Engineer: The target is the Myb/SANT-like DNA-binding domain-containing protein from Dreissena polymorpha: MAEEAKCTKSKMFTSREVDIIVDFMKENASTMRSSHASAGPGAAQKVNQLWLSLVNSVNACGSGPRTLKQVKEKWRNIVRMII

The starting binder is a nanobody, numbered sequentially along its chain: QWQLVESGGGLVQAGGSLRLSCTASGFTGIILYSGWYRQTAGNEREWVALITSGGATNYADSVKGRFTISRDNAKNTVYLQMNSLKPEDTAVYYCTAIFVNIGTFEETTYWGQGTPVTVSS

Predicted complex (target, then binder):
């Protein structure tokens, strides 16, 4: 049996993790931004699979574990900070 | 109900080895990654190792070269091989998995109950 662990403040993303996210999004952001209601059932699944692939790539780089939520939030913050 | 069950902990002399096991049951959907944390008294849990769904592995600096994480998908079991153990490795070891529900695409973190490891000097 498991309970949700107490909230632990995540470590800052490293430059390597940020590079992985940015490079991935250069190829995929238009697909991943698409949330058209008429896109059909396969479109949502493809977007979800792309997010999971990104999270796997970030976790492979060795900075400790990142959750799907943490990677999504980091991407939103990157987008907000573009000058 | 779904659960993660750790085993393999115990008392070992410094320089020795232990192999921890973590068996998952009852999960449906996608396990994004599995891993191990450890906790000493009075401290927060610290990350030790992870294995992604694609099989990539990663380690905390303090255990690199001594610990190896692996997975047997047929048994729904994740292992942590701990070699060259040091007294500072003494902790309760918790396995964890991040589950993503296929239908809702929401993630949930699951923890085992913990298995104690004591490394004597």

Analyst: All structures and binding effects here are computed predictions, with no experimental measurements behind them.

Engineer: Should I prioritize L50Y when choosing which binders to make?

Analyst: No, predicted binding falls. The binder's L50, in CDR2, rests against target N59 and P65. Tyrosine yields no reliable pose, so its ring may be too bulky here.

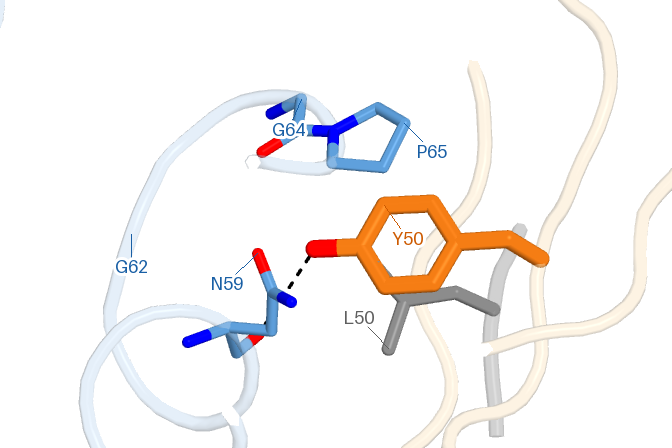
L50Y, old side chain gray and new orange, with target N59, G64 and P65 in blue. Only one of the repeated predictions is pictured each time, with dashes for its possible hydrogen bonds; only those that persist from model to model count as bonds in the text.

Engineer: Is it true that L50A would leave binding unaffected?

Analyst: No, binding is expected to drop, and the pose is uncertain. Alanine is probably too short to cover target P65.

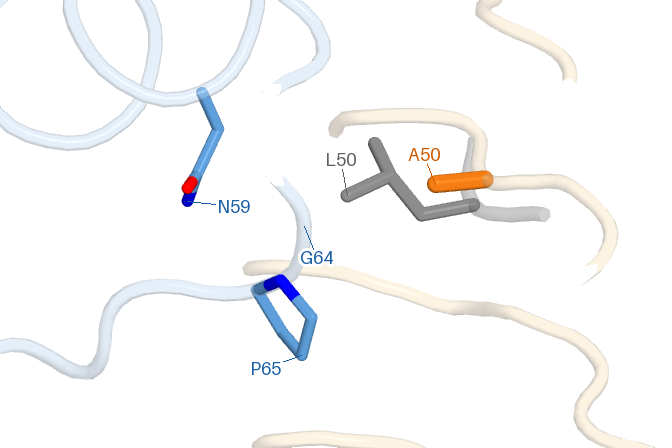
L50A beside target N59, G64 and P65.

Engineer: Tell me whether Y33N binds better or worse than the baseline.

Analyst: Worse, by prediction. The binder's Y33, in CDR1, lies against target N59 and P65. Asparagine gives no dependable pose, perhaps because it lacks the broad aromatic face that suits proline.

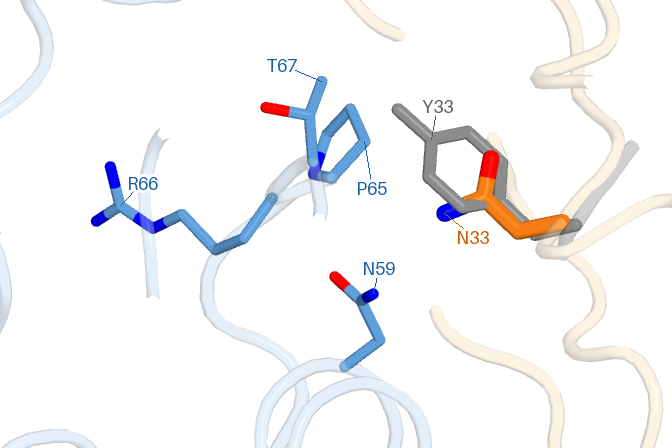
Y33N with target N59, P65, R66 and T67.

Engineer: I need a binder at least as good as the baseline. Does N58L clear that bar?

Analyst: No, it is predicted to fall short. In CDR2, binder N58 hydrogen-bonds to the backbone of target N59 and A60 and touches G62. Leucine's side chain cannot form such bonds, which may explain why no clear pose emerges.

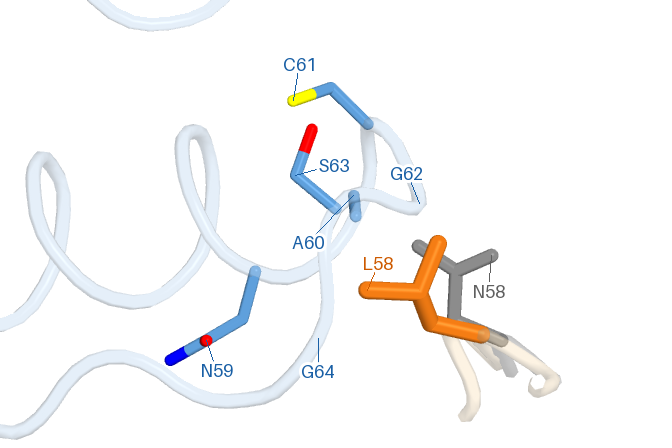
N58L laid onto the earlier design's pose, with target N59, A60 and G62.

Engineer: Should I prioritize E107D?

Analyst: Yes, predicted binding rises, and it becomes the baseline. The shorter CDR3 acid keeps hydrogen bonds to target T67 and the L68 backbone, but loses the K69 backbone bond and the packing against T67. Binder V100 gains contact with target L68, so the loop may be settling closer.

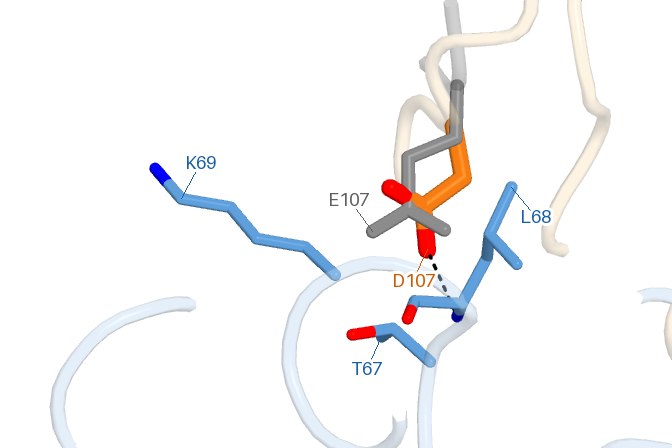
E107D with target T67, L68 and K69.

Engineer: Would adding I98N leave binding unaffected?

Analyst: No, modelled binding rises, so it carries forward. In CDR3, isoleucine only grazes target T67, whereas asparagine sits against it. Binder L32 gains target L68, and binder D107 trades its T67 hydrogen bond for one to the target's K69 backbone. Binder I30 and Y33 lose their packing against target L52 and N59 respectively, so no single contact clearly explains the gain.

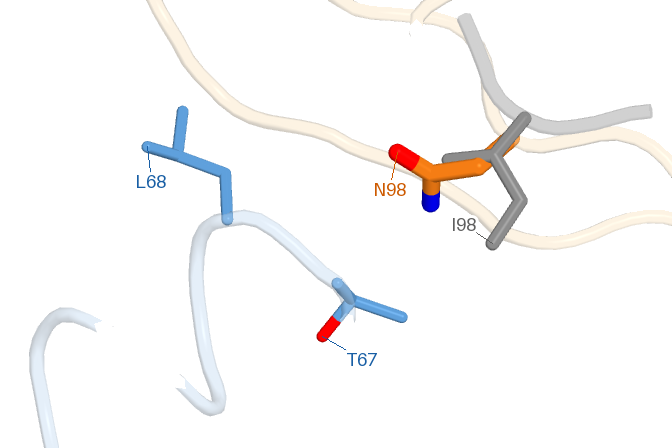
I98N beside target T67 and L68.

Engineer: Is N98L/T109E better or worse than that baseline?

Analyst: Neither; computed binding looks about equal. Leucine keeps the contact with target T67, which binder residue 109 only brushes before or after. Binder D107 gains a salt bridge to target K69, with no evident net benefit.

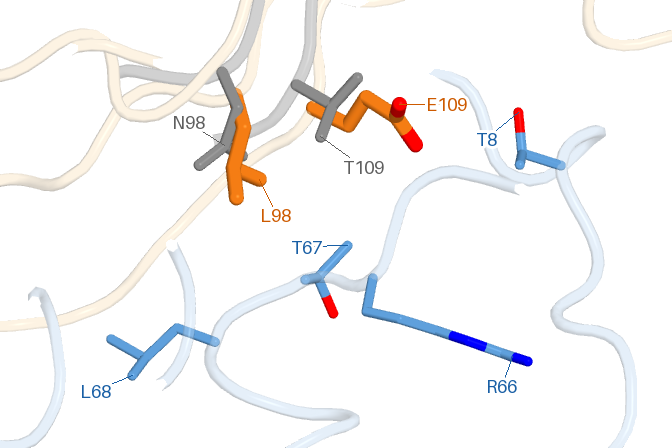
N98L/T109E with target T8, R66, T67 and L68.

Engineer: Does N98L alone at least match the baseline?

Analyst: Yes, it is predicted to match, though N98 stays. Both side chains meet target T67, while binder L32 shifts from target L68 to L52. The amide therefore seems dispensable; isoleucine's drawback may be its branching near the backbone.

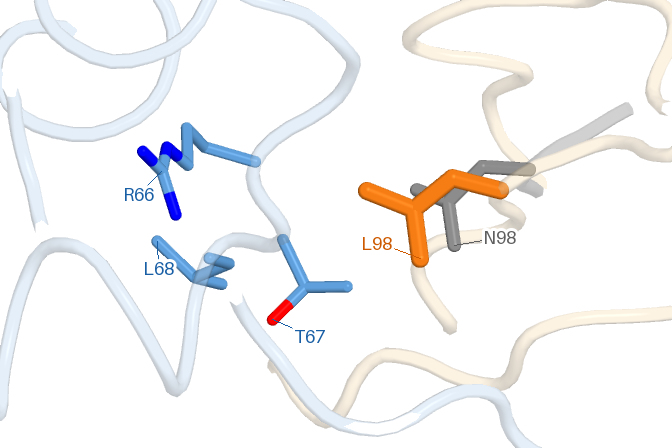
N98L with target R66, T67 and L68.

Engineer: Does I30L deserve priority?

Analyst: Not particularly; predicted binding is unchanged. In CDR1, leucine leans on target L52, which isoleucine hardly reaches. Contacts also appear with target A2 and A5, near the N-terminus, but seem to add little. I30 stays.

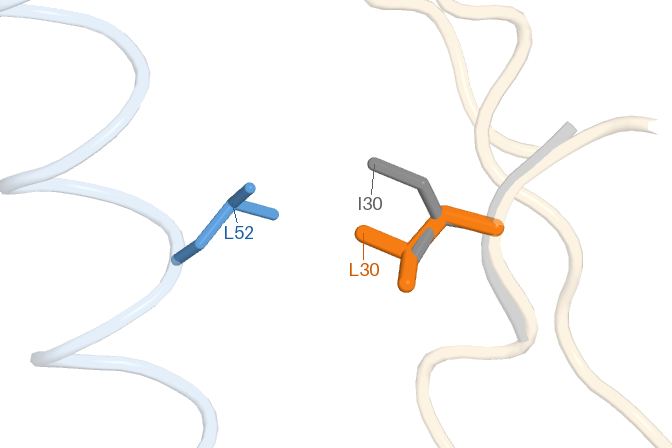
I30L beside target L52.

Engineer: Is it true that N58I makes no difference?

Analyst: No, expected binding drops sharply, with no trustworthy pose. Like leucine, isoleucine cannot replace the amide's hydrogen bonds to the target's N59 and A60 backbone, which is the likely cost.

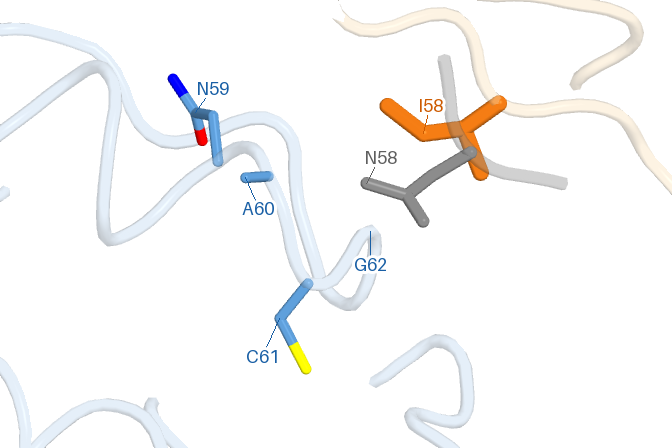
N58I with target N59, A60, C61 and G62.

Engineer: Tell me whether S34T/G54D binds better or worse.

Analyst: Better in the predictions, and both substitutions join the baseline. In CDR2, D54 meets target N56 where glycine had no stable contact, while binder residue 34 makes none either way. Binder T52 also gains target N56 and binder L32 gains target L52, though binder N58 loses its bond to target A60. Fuller coverage of the target helix may help, but neither substitution can be credited alone.

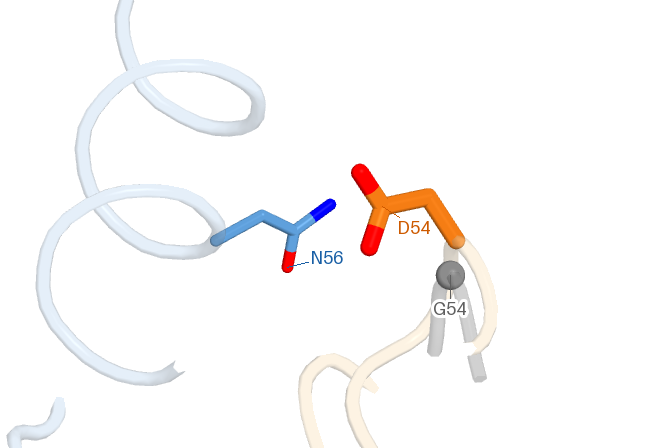
G54D beside target N56.

Engineer: Does T108S clear the bar set by that baseline?

Analyst: Yes, it matches it in modelled binding, but is not adopted. This CDR3 threonine has no lasting target contact, and serine merely skims target E4.

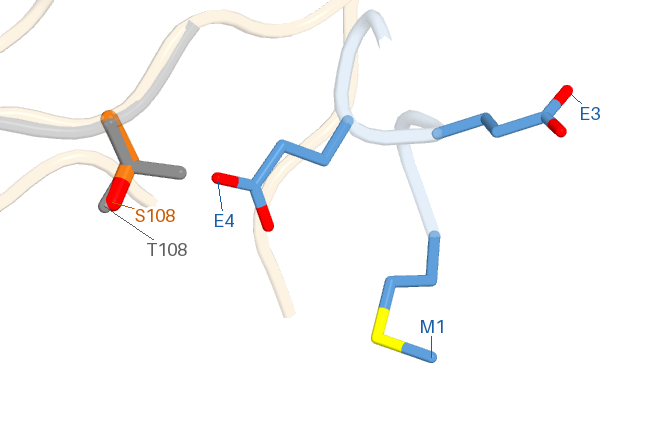
T108S with target M1, E3 and E4.

Engineer: Should I prioritize L50V?

Analyst: There is no particular reason to; predicted binding holds level, so L50 stays. Valine loses target N59 but keeps P65, suggesting that covering the proline is what matters. Binder N58 moves a backbone bond from target N59 to C61, and binder N98 gains one to target L68.

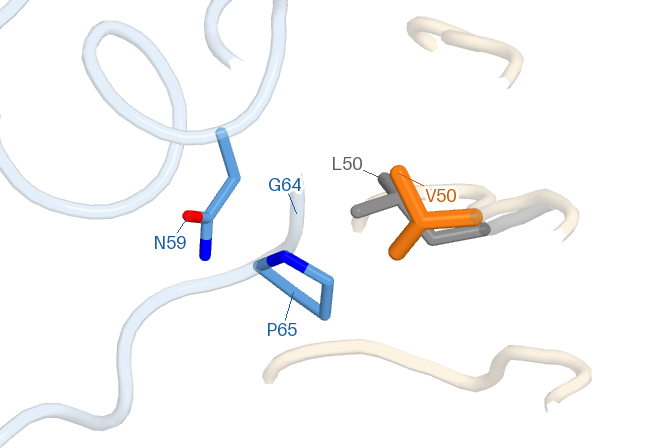
L50V with target N59, G64 and P65.

Engineer: Would N58Y leave binding unaffected?

Analyst: No, computed binding falls steeply. Tyrosine touches target A60 and G62 but forfeits asparagine's hydrogen bonds to the N59 and G62 backbone. Binder T52 also loses target N56 and N59. Ring packing apparently cannot replace those bonds.

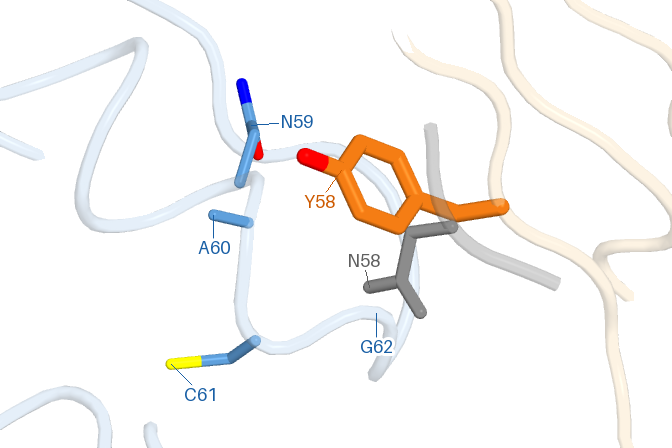
N58Y with target N59, A60, C61 and G62.

Engineer: Is T52Y/N98Q better or worse than the baseline?

Analyst: Far worse, by prediction, with no credible pose. Binder T52 fits against target N56 and N59, and binder N98 against target T67. Larger side chains could crowd either site, but their effects cannot be separated.

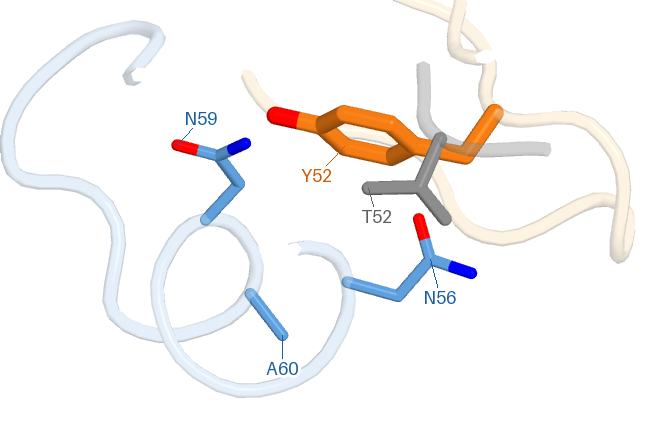
T52Y with target N56, N59 and A60.

Engineer: I need at least baseline binding. Does D107Y deliver that?

Analyst: No, it is predicted to fall far short, and its placement is unresolved. Aspartate touches target L68 and hydrogen-bonds to the K69 backbone at the start of a helix. Exposed backbone NH groups there probably suit a carboxylate much better than a large ring.

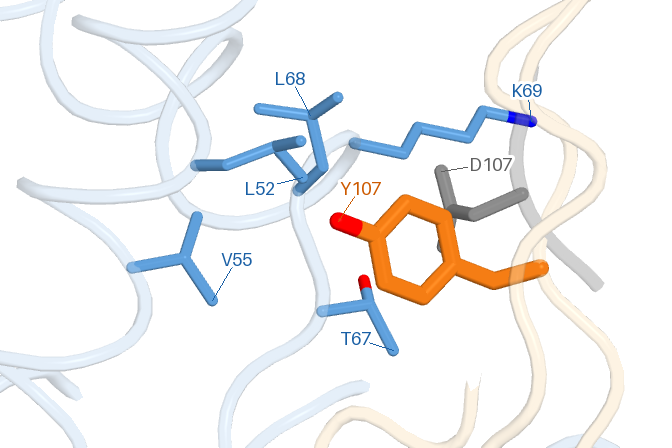
D107Y with target T67, L68 and K69.

Engineer: Should I prioritize Y33I/N58S?

Analyst: No, expected binding falls. Binder I33 touches target N59 instead of P65. Binder S58 only grazes target N59, G62 and S63, without asparagine's backbone bonds. Either loss could be responsible.

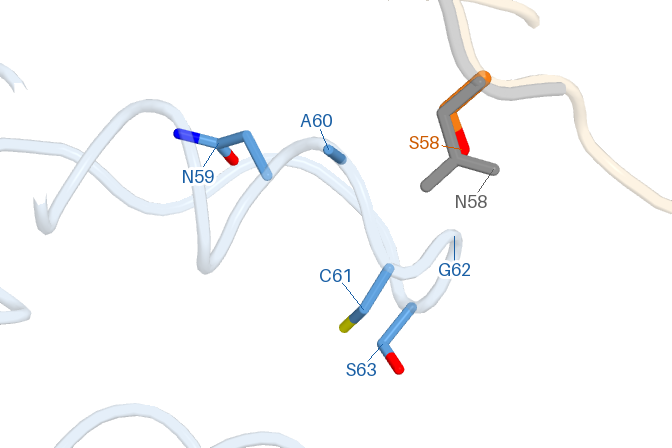
N58S with target N59, A60, G62 and S63.

Engineer: Is it true that Y33V/N98R would leave binding unaffected?

Analyst: No, modelled binding drops heavily, and no convincing pose remains. Valine removes the ring lying on target P65, while arginine brings bulk and positive charge near target R66 and K69. Either or both may be to blame.

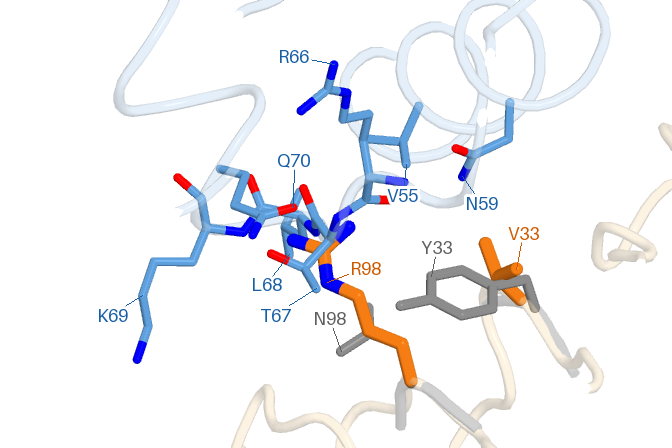
Y33V/N98R laid onto the earlier design's pose, with target N59, R66, T67 and K69.

Engineer: Which design is best overall?

Analyst: The one carrying S34T/G54D/I98N/E107D, which has a confidently modelled interface and is predicted to bind far better than the start: QWQLVESGGGLVQAGGSLRLSCTASGFTGIILYTGWYRQTAGNEREWVALITSDGATNYADSVKGRFTISRDNAKNTVYLQMNSLKPEDTAVYYCTANFVNIGTFEDTTYWGQGTPVTVSS

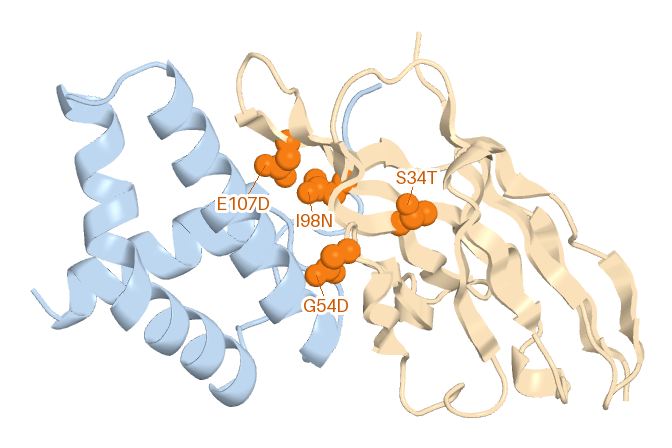
The whole final complex, target pale blue and binder pale orange, with side chains that differ from the start as orange spheres.

Engineer: What does this target want from a binder?

Analyst: The predictions favor a nonpolar cradle for target P65, built from binder Y33, Y37, W47 and a medium aliphatic residue, leucine or valine, at 50. Binder L32, V100 and F105 cover the hydrophobic patch around target L52 and L68, though no variant tests them directly.

They also favor short polar side chains that bond to the target's backbone: asparagine at binder position 58 and aspartate at 107. Asparagine or leucine suits 98, and T34 with D54 is favored as a pair, while 30 and 108 tolerate conservative substitutions.

They argue against hydrophobic or aromatic residues at 58, alanine at 50, tyrosine at 50 or 107, and giving up the ring at 33. Tyrosine at 52 and glutamine or arginine at 98 are suspect, but appear only in paired substitutions.